Student: How does a small helical binder hold a site that mixes greasy side chains with charged ones and exposed backbone? The target is a type II toxin-antitoxin system RelE/ParE family toxin from Aeromicrobium sp., and the binder has 75 residues.

Target: MSDFRLSSAAEDGIVNILRQSHEVFGERVRLAYEALLTTSLHDAARHRDQPDIAIRRPELGDDVYVWHLRRSRDRSPGGAVKQPRHFVVYKIERDTILIGRVLHDSMELSRHFDDTAWE

Starting binder: MTKEEKKKLLAKYVDEFLDALDDYEENPEKYSEEEKEFFDFIGDLMGDPNVTLDDALEKFEKYRPILEKVKKKRQ

A model of the two together, with the target as the first chain:
Amino acid sequence: MSDFRLSSAAEDGIVNILRQSHEVFGERVRLAYEALLTTSLHDAARHRDQPDIAIRRPELGDDVYVWHLRRSRDRSPGGAVKQPRHFVVYKIERDTILIGRVLHDSMELSRHFDDTAWE
Amino acid sequence: MTKEEKKKLLAKYVDEFLDALDDYEENPEKYSEEEKEFFDFIGDLMGDPNVTLDDALEKFEKYRPILEKVKKKRQ
């Protein structure tokens, strides 16, 4: 059951992350990253029922939150990815979790995020 | 080395690493602290798909003696 929606930017970001993982490290590592990412999207969506897990980033907009993939590591079957370097940027709109971006944690958010992220 | 030759070599190293990692997770007492640090270091590398093919190969080549040790322990 899908309990979140992906923006176009989030979909493109996920595709690019998985392509890069596959190209450098191969199928086994890509599958582990994919499982971790999937777990992380569902974990971020738990915010709707468990708001105490929320981590706000108000500089990106009202009701904008982040979920770093490392927070989902222990619930994912992908053992090969110990320190994932990405986080999910999301908000809640009409009780729907909207995933706007999946970004590398070395990026400065204000430089890489704008209002088109939610489309 | 061509890009395709580099990809084949890295794929070999990654496969050897992942097999050794599977054994480490089942039998952690078999491994030295140096080998555990190696598993963590390469595992961290695999968490960053922005790493280039050349950079990943450089890291594996730097730690190749440890990779060979963990390969032998798995066997």

Tutor: It has to cover the target's nonpolar Val24, Phe25 and Val29 while finding partners for polar neighbors such as Arg28, Lys82 and Arg85. Every structure and outcome here is a computer prediction, with no lab measurement behind it. Each design mutates the best binder so far, the parent sequence.

Student: If Pro49Gly were made in the loop after the binder's second helix, would binding suffer?

Tutor: No, predicted binding improves, and this becomes the parent sequence. Proline rests against target Gln20, Ser21, Tyr33 and His86, whereas glycine hardly touches the site. Its neighbors, however, gain hydrogen bonds: Asp48, through backbone, and Asn50 to target His104, and Val51, through backbone, to target Gln20. A more flexible loop probably settles better.

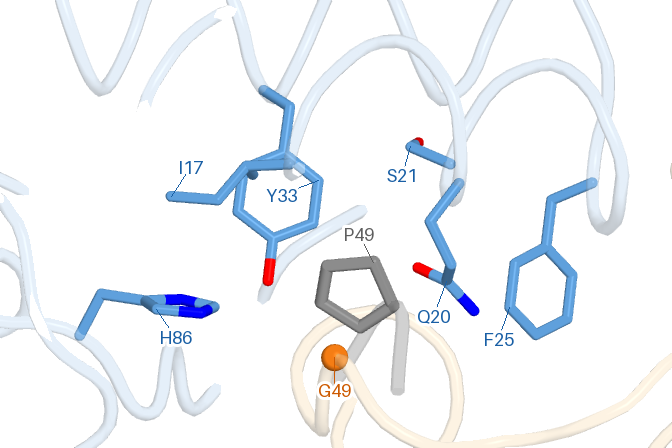
Pro49Gly near target Gln20, Ser21, Tyr33 and His86, with the old side chain gray, the new residue orange and the target blue. Dashes in these pictures mark polar contacts in a single prediction; the text counts only contacts that most of the models share.

Student: Would Asp15Ser/Asp22Met/Glu25Gly, in the first helix, strengthen the grip?

Tutor: No, the predicted grip weakens sharply. Both aspartates lose salt bridges to target Arg28, and Glu25 loses its hydrogen bond to the backbone of target Gly79. Removing negative charge around the arginine is a plausible cause, though the three mutations cannot be separated.

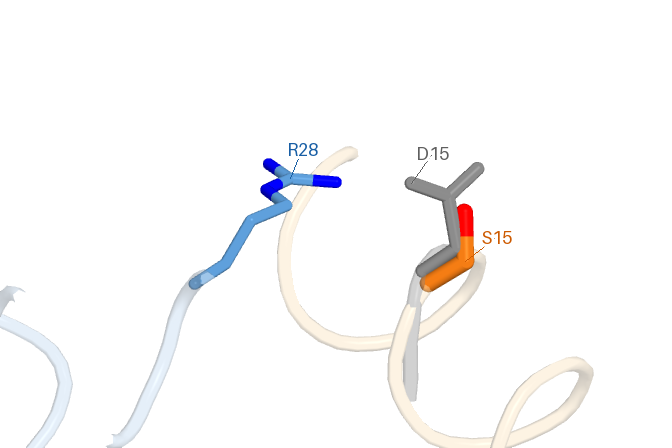
Asp15Ser beside target Arg28.

Student: How does Asp44Ser, in the second helix, alter the interaction?

Tutor: The modelled interaction is enhanced, so Ser44 joins the parent sequence. Aspartate lies against target Gln83, while serine only grazes Lys82 and Gln83. No new contact explains the gain, although a small, neutral residue may be easier to accommodate beside that target loop.

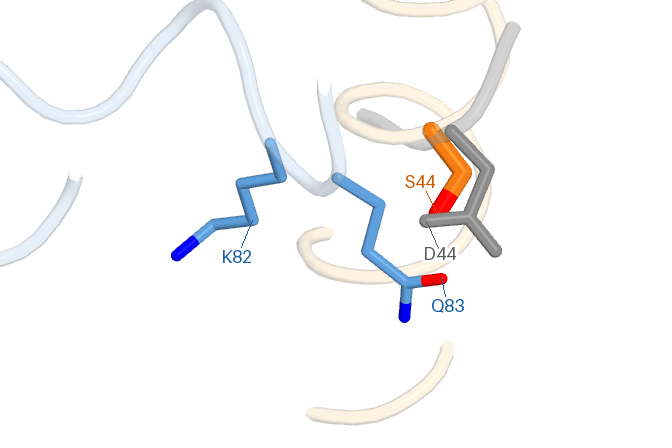
Asp44Ser near target Lys82 and Gln83.

Student: If Gly49Pro restored the proline now, would binding suffer?

Tutor: Yes, predicted binding suffers greatly. Proline recovers its contacts with target Gln20, Ser21, Tyr33 and His86, but the Asp48 backbone bond and the Asn50 bond to target His104 disappear, even as Asp48 makes a different bond there. The loop's shape seems to matter more than how much this residue touches.

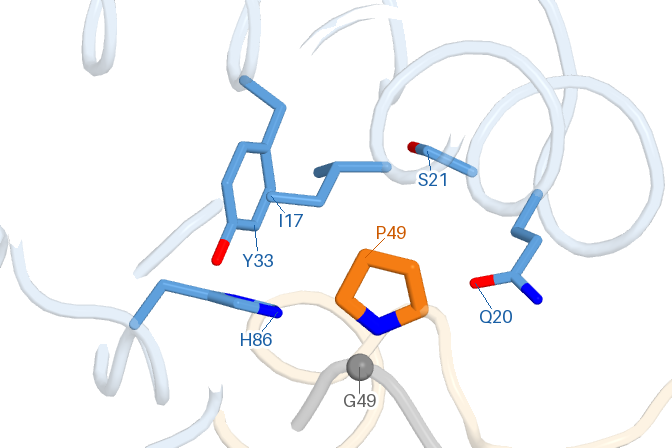
Gly49Pro near target Gln20, Ser21, Tyr33 and His86.

Student: Would Leu10Ala/Gly43Ser/Gly49Pro tighten the hold?

Tutor: No, the computed hold is far weaker. Ala10 scarcely reaches target Val24, which leucine covers. Ser43 leans on target Gln83 in place of glycine's backbone bond to Lys82, and with proline back, Asp48 again loses its backbone bond to target His104. Proline alone causes a large drop, so this says little about the other two.

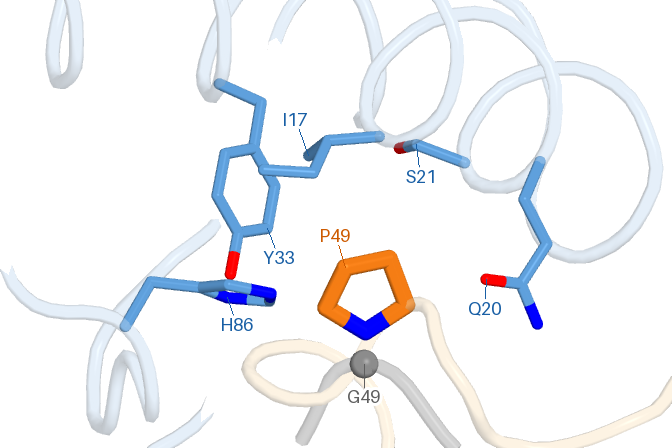
Gly49Pro, one of three mutations, near target Gln20, Tyr33 and His86.

Student: What does Ala56Leu, in the third helix, do to the interaction?

Tutor: It greatly diminishes it in the prediction. Alanine touches target Phe25, and leucine reaches Val24 too. But binder Leu10 comes off that valine, and hydrogen bonds from Gly43 to target Lys82 and Asn50 to target His104 are lost. Leucine may be bulky enough to displace its neighbors.

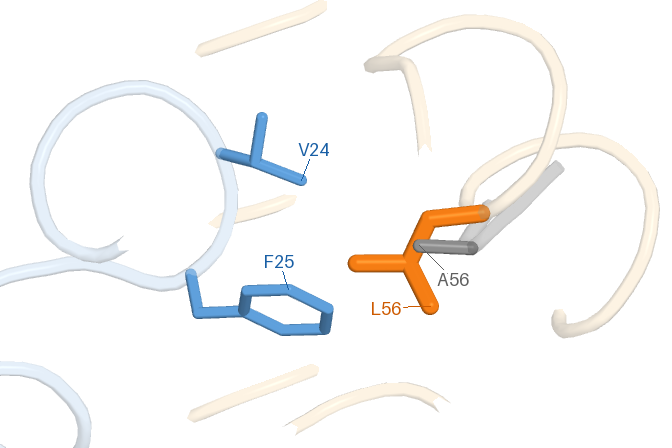
Ala56Leu against target Val24 and Phe25.

Student: Would binding suffer with Met46Ile, in the second helix?

Tutor: No, it is expected to hold steady, and the parent sequence stays as it is. Isoleucine keeps methionine's contacts with target Phe25 and Val29, adding Val81 and a backbone hydrogen bond to Tyr33, while binder Leu18 leaves target Val29. Either side chain appears to suit this greasy patch.

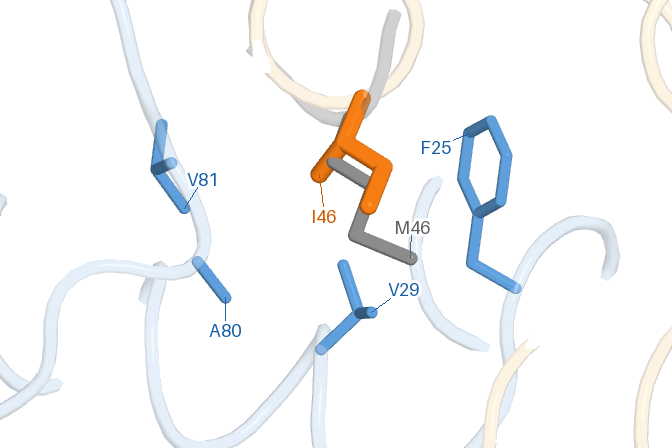
Met46Ile among target Phe25, Val29, Ala80 and Val81.

Student: Would Ser44Asp/Met46Ile/Gly49Pro strengthen the grip?

Tutor: No, the modelled grip is much weaker. Asp44 only brushes target Gln83 and Arg85, Ile46 keeps just Phe25, and Pro49 meets Gln20 and His104. Binder Gly43 and Gly47 lose their backbone pairing with target Lys82 and Arg85. Both earlier gains are undone here, and isoleucine does not compensate.

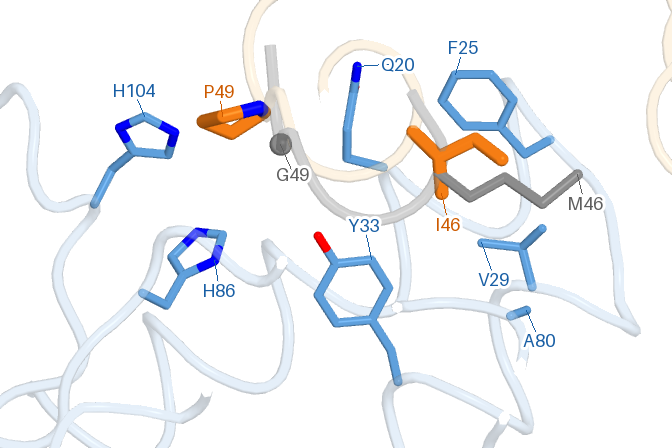
Met46Ile and Gly49Pro with target Gln20, Phe25, Val29, Tyr33 and His104.

Student: How does Val14Tyr/Leu18Tyr/Gly47Gln change the interaction?

Tutor: The predicted interaction is severely diminished, with no reliable bound arrangement to inspect. In the parent sequence, Val14 sits on target Phe25, Leu18 on Arg28 and Val29, and Gly47 bonds through its backbone to Tyr33 and Arg85. Enlarging all three may overfill the interface, but no single mutation can be blamed.

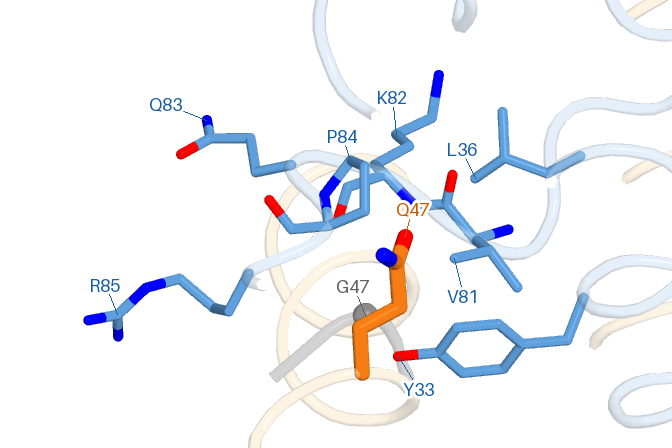
Gly47Gln laid onto the parent sequence's pose, near target Tyr33, Gln83, Pro84 and Arg85.

Student: If Leu21Met/Met46Ile/Ala56Val were made, would binding suffer?

Tutor: No, predicted binding improves, and all three enter the parent sequence. Binder residue 21 trades target Ala80 for Lys82, Ile46 again adds target Val81 and Tyr33, and Val56 covers both Val24 and Phe25. Binder Glu25 also gains a salt bridge to target Lys82, and Asp40 a backbone bond to Gln83, though Asp48 loses its salt bridge to Arg85. Valine may fit where leucine crowds, but the credit belongs to the combination.

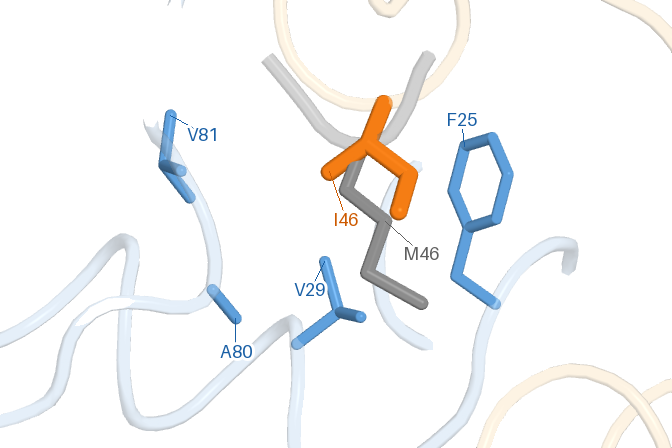
Met46Ile, one of three mutations, among target Phe25, Val29, Ala80 and Val81.

Student: Would Leu18Asp, in the first helix, give a firmer grip?

Tutor: No, the computed grip loosens drastically. Leucine now lies against target Arg28 and Ala80. Aspartate makes little contact and no salt bridge, and binder Asp19 loses its own bridge to Arg28. This spot probably needs nonpolar packing, despite the positive charge nearby.

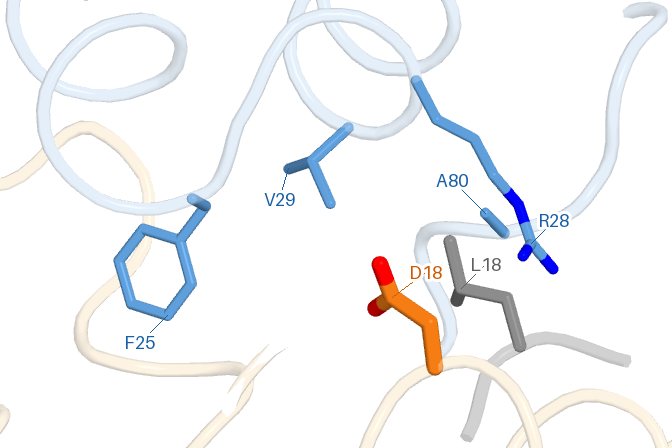
Leu18Asp near target Phe25, Arg28, Val29 and Ala80.

Student: What is the effect of Leu10Ala by itself?

Tutor: The modelled interaction is diminished. Alanine is too short to cover target Val24 as leucine does, and binder Ile46 also loses target Tyr33 and Val81. Asp48 regains its salt bridge to target Arg85, but that apparently cannot repay the lost packing.

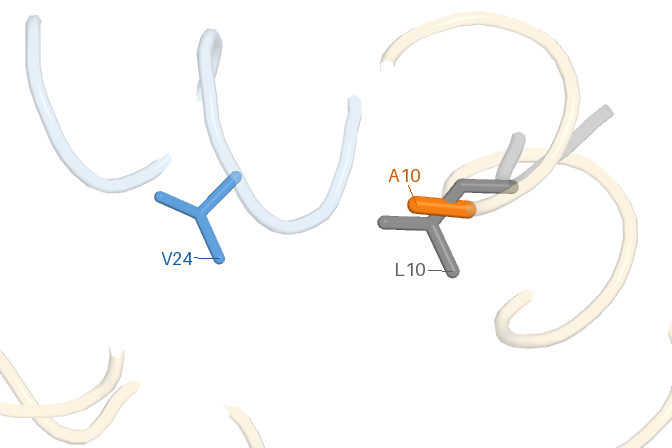
Leu10Ala beside target Val24.

Student: If Ile46Val were made, would binding suffer?

Tutor: Yes, it suffers in the prediction. Valine still touches target Phe25, Val29 and Val81, but the binder shifts, losing backbone bonds to target Tyr33 and the Asp15 salt bridge to target Arg28. Methionine and isoleucine both serve here, so valine may be just too small to preserve the fit.

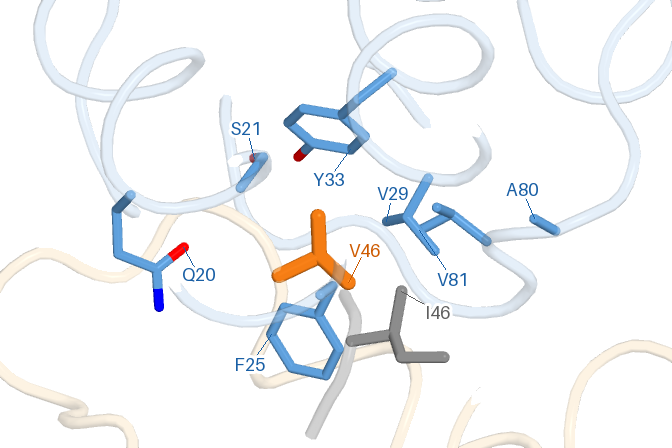
Ile46Val among target Phe25, Val29, Tyr33 and Val81.

Student: Would Leu45Phe, next door, strengthen the hold?

Tutor: No, the predicted hold weakens greatly. Neither side chain does more than graze target Phe25, so the ring adds no useful stacking. Meanwhile binder Val14 loses Phe25, and Ile46 loses target Tyr33 and Val81. The extra bulk may disturb how the binder's helices sit together.

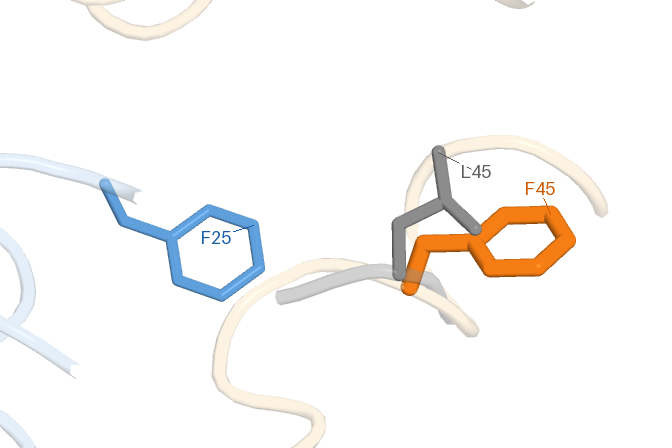
Leu45Phe near target Phe25.

Student: How does Lys7Glu, early in the first helix, alter the interaction?

Tutor: It leaves the computed interaction essentially unaltered and is not carried forward. Lysine and glutamate both have only glancing contact with target Glu23, which may be why reversing the charge matters so little. Binder Asp22 loses its salt bridge to target Arg28 without evident cost.

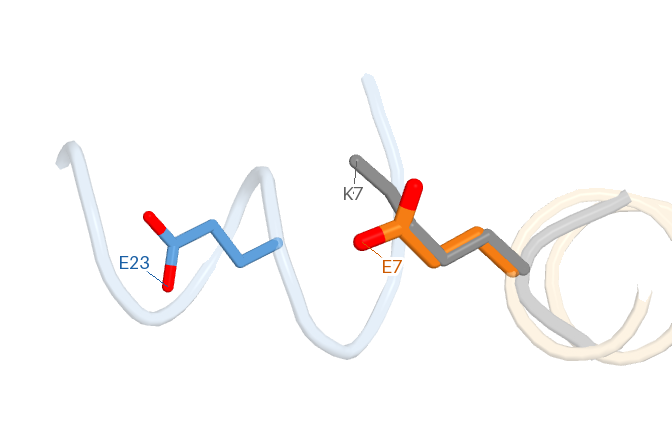
Lys7Glu near target Glu23.

Student: Would binding suffer from Gly43Leu, in the second helix?

Tutor: Yes, heavily, according to the prediction. Glycine just skims target Gln83, whereas leucine presses on it and the binder shifts. Asp15 loses target Arg28, Leu18 loses Ala80, and Asp40 loses its backbone bond to Gln83. There seems to be little room for a side chain against this target loop.

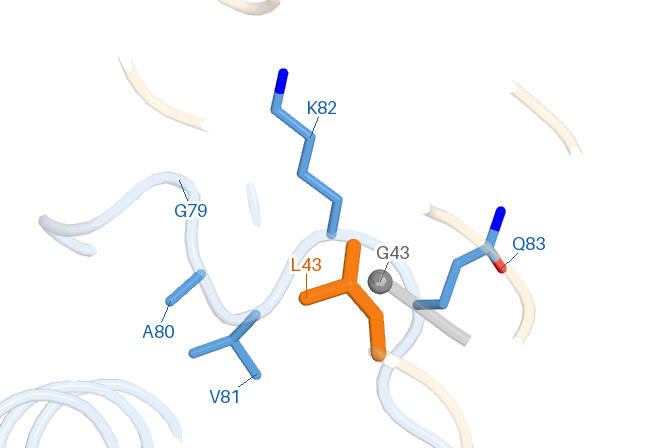
Gly43Leu beside the target loop from Gly79 to Gln83.

Student: Would Leu18Tyr alone strengthen the grip?

Tutor: No, the modelled grip is far weaker. Tyrosine keeps target Arg28 and Ala80, adding Val29 and a hydrogen bond to the Ala80 backbone. Yet the binder moves, and Ile46 loses target Val81 and its bond to Tyr33. Together with the aspartate result, this suggests that position 18 needs both leucine's size and its nonpolar character.

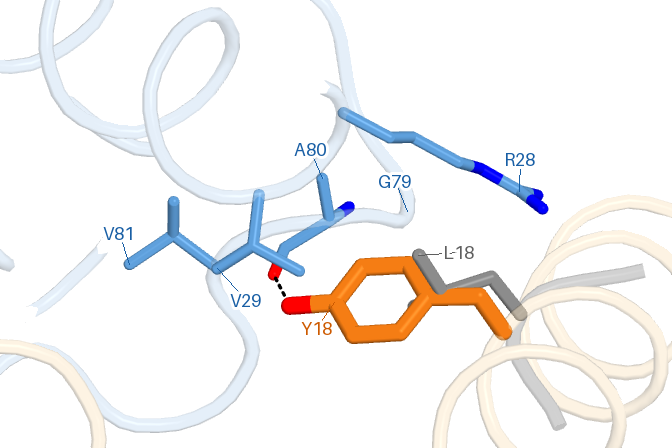
Leu18Tyr among target Arg28, Val29, Ala80 and Val81.

Student: What does Lys73Leu, in the third helix, do to the interaction?

Tutor: The predicted interaction is greatly diminished. Neither residue makes lasting contact with the target, yet the binder shifts, separating Asp15 from target Arg28, Leu18 from Ala80 and Asp40 from Gln83. The contacts do not explain why so distant a mutation has this effect.

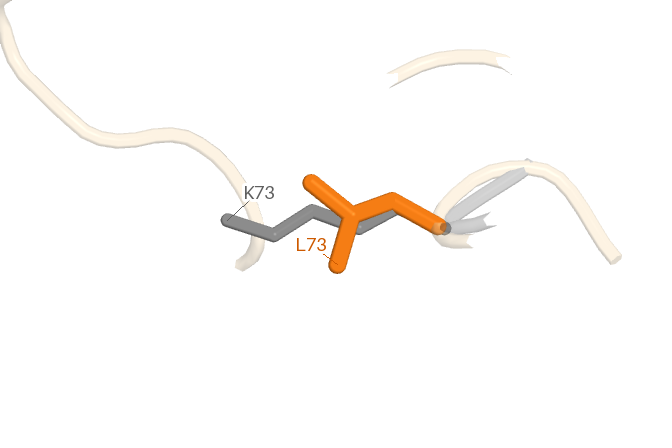
Lys73Leu with the old binder laid onto the new pose, and no target residue close enough to draw.

Student: Which design is best overall?

Tutor: The one carrying Leu21Met/Asp44Ser/Met46Ile/Pro49Gly/Ala56Val. It is predicted to bind far better than the starting binder, with a confidently modelled interface.

Final binder: MTKEEKKKLLAKYVDEFLDAMDDYEENPEKYSEEEKEFFDFIGSLIGDGNVTLDDVLEKFEKYRPILEKVKKKRQ

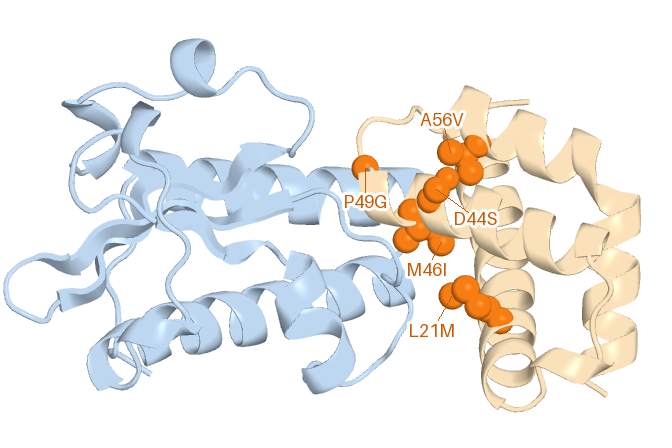
The whole final complex, with the target pale blue, the binder pale orange and side chains that differ from the start as orange spheres.

Student: So what does this target want from a binder?

Tutor: The predictions favor closely sized nonpolar side chains over target Val24, Phe25, Val29, Ala80 and Val81. The binder supplies Leu10, Val14, Leu18 and Val56, with isoleucine or methionine at 46. Around that patch, they favor acidic partners for the target's positive charges: Asp15, Asp19 and Asp22 for Arg28, and Glu25 for Lys82, although the Asp22 bridge looks dispensable.

They also favor small residues where the binder's backbone comes close: Gly43, Ser44, Gly47 and Gly49. The stretch from 46 to 51 can then hydrogen-bond to target Gln20, Tyr33, Arg85 and His104.

They disfavor proline at 49, aspartate or tyrosine at 18, shorter side chains at 10 and 46, and the bulk of Leu43, Phe45 or Leu56. Even the distant Lys73 is best kept. A residue that touches more of this target often lowers predicted binding, so judge each mutation by what happens to its neighbors' contacts too.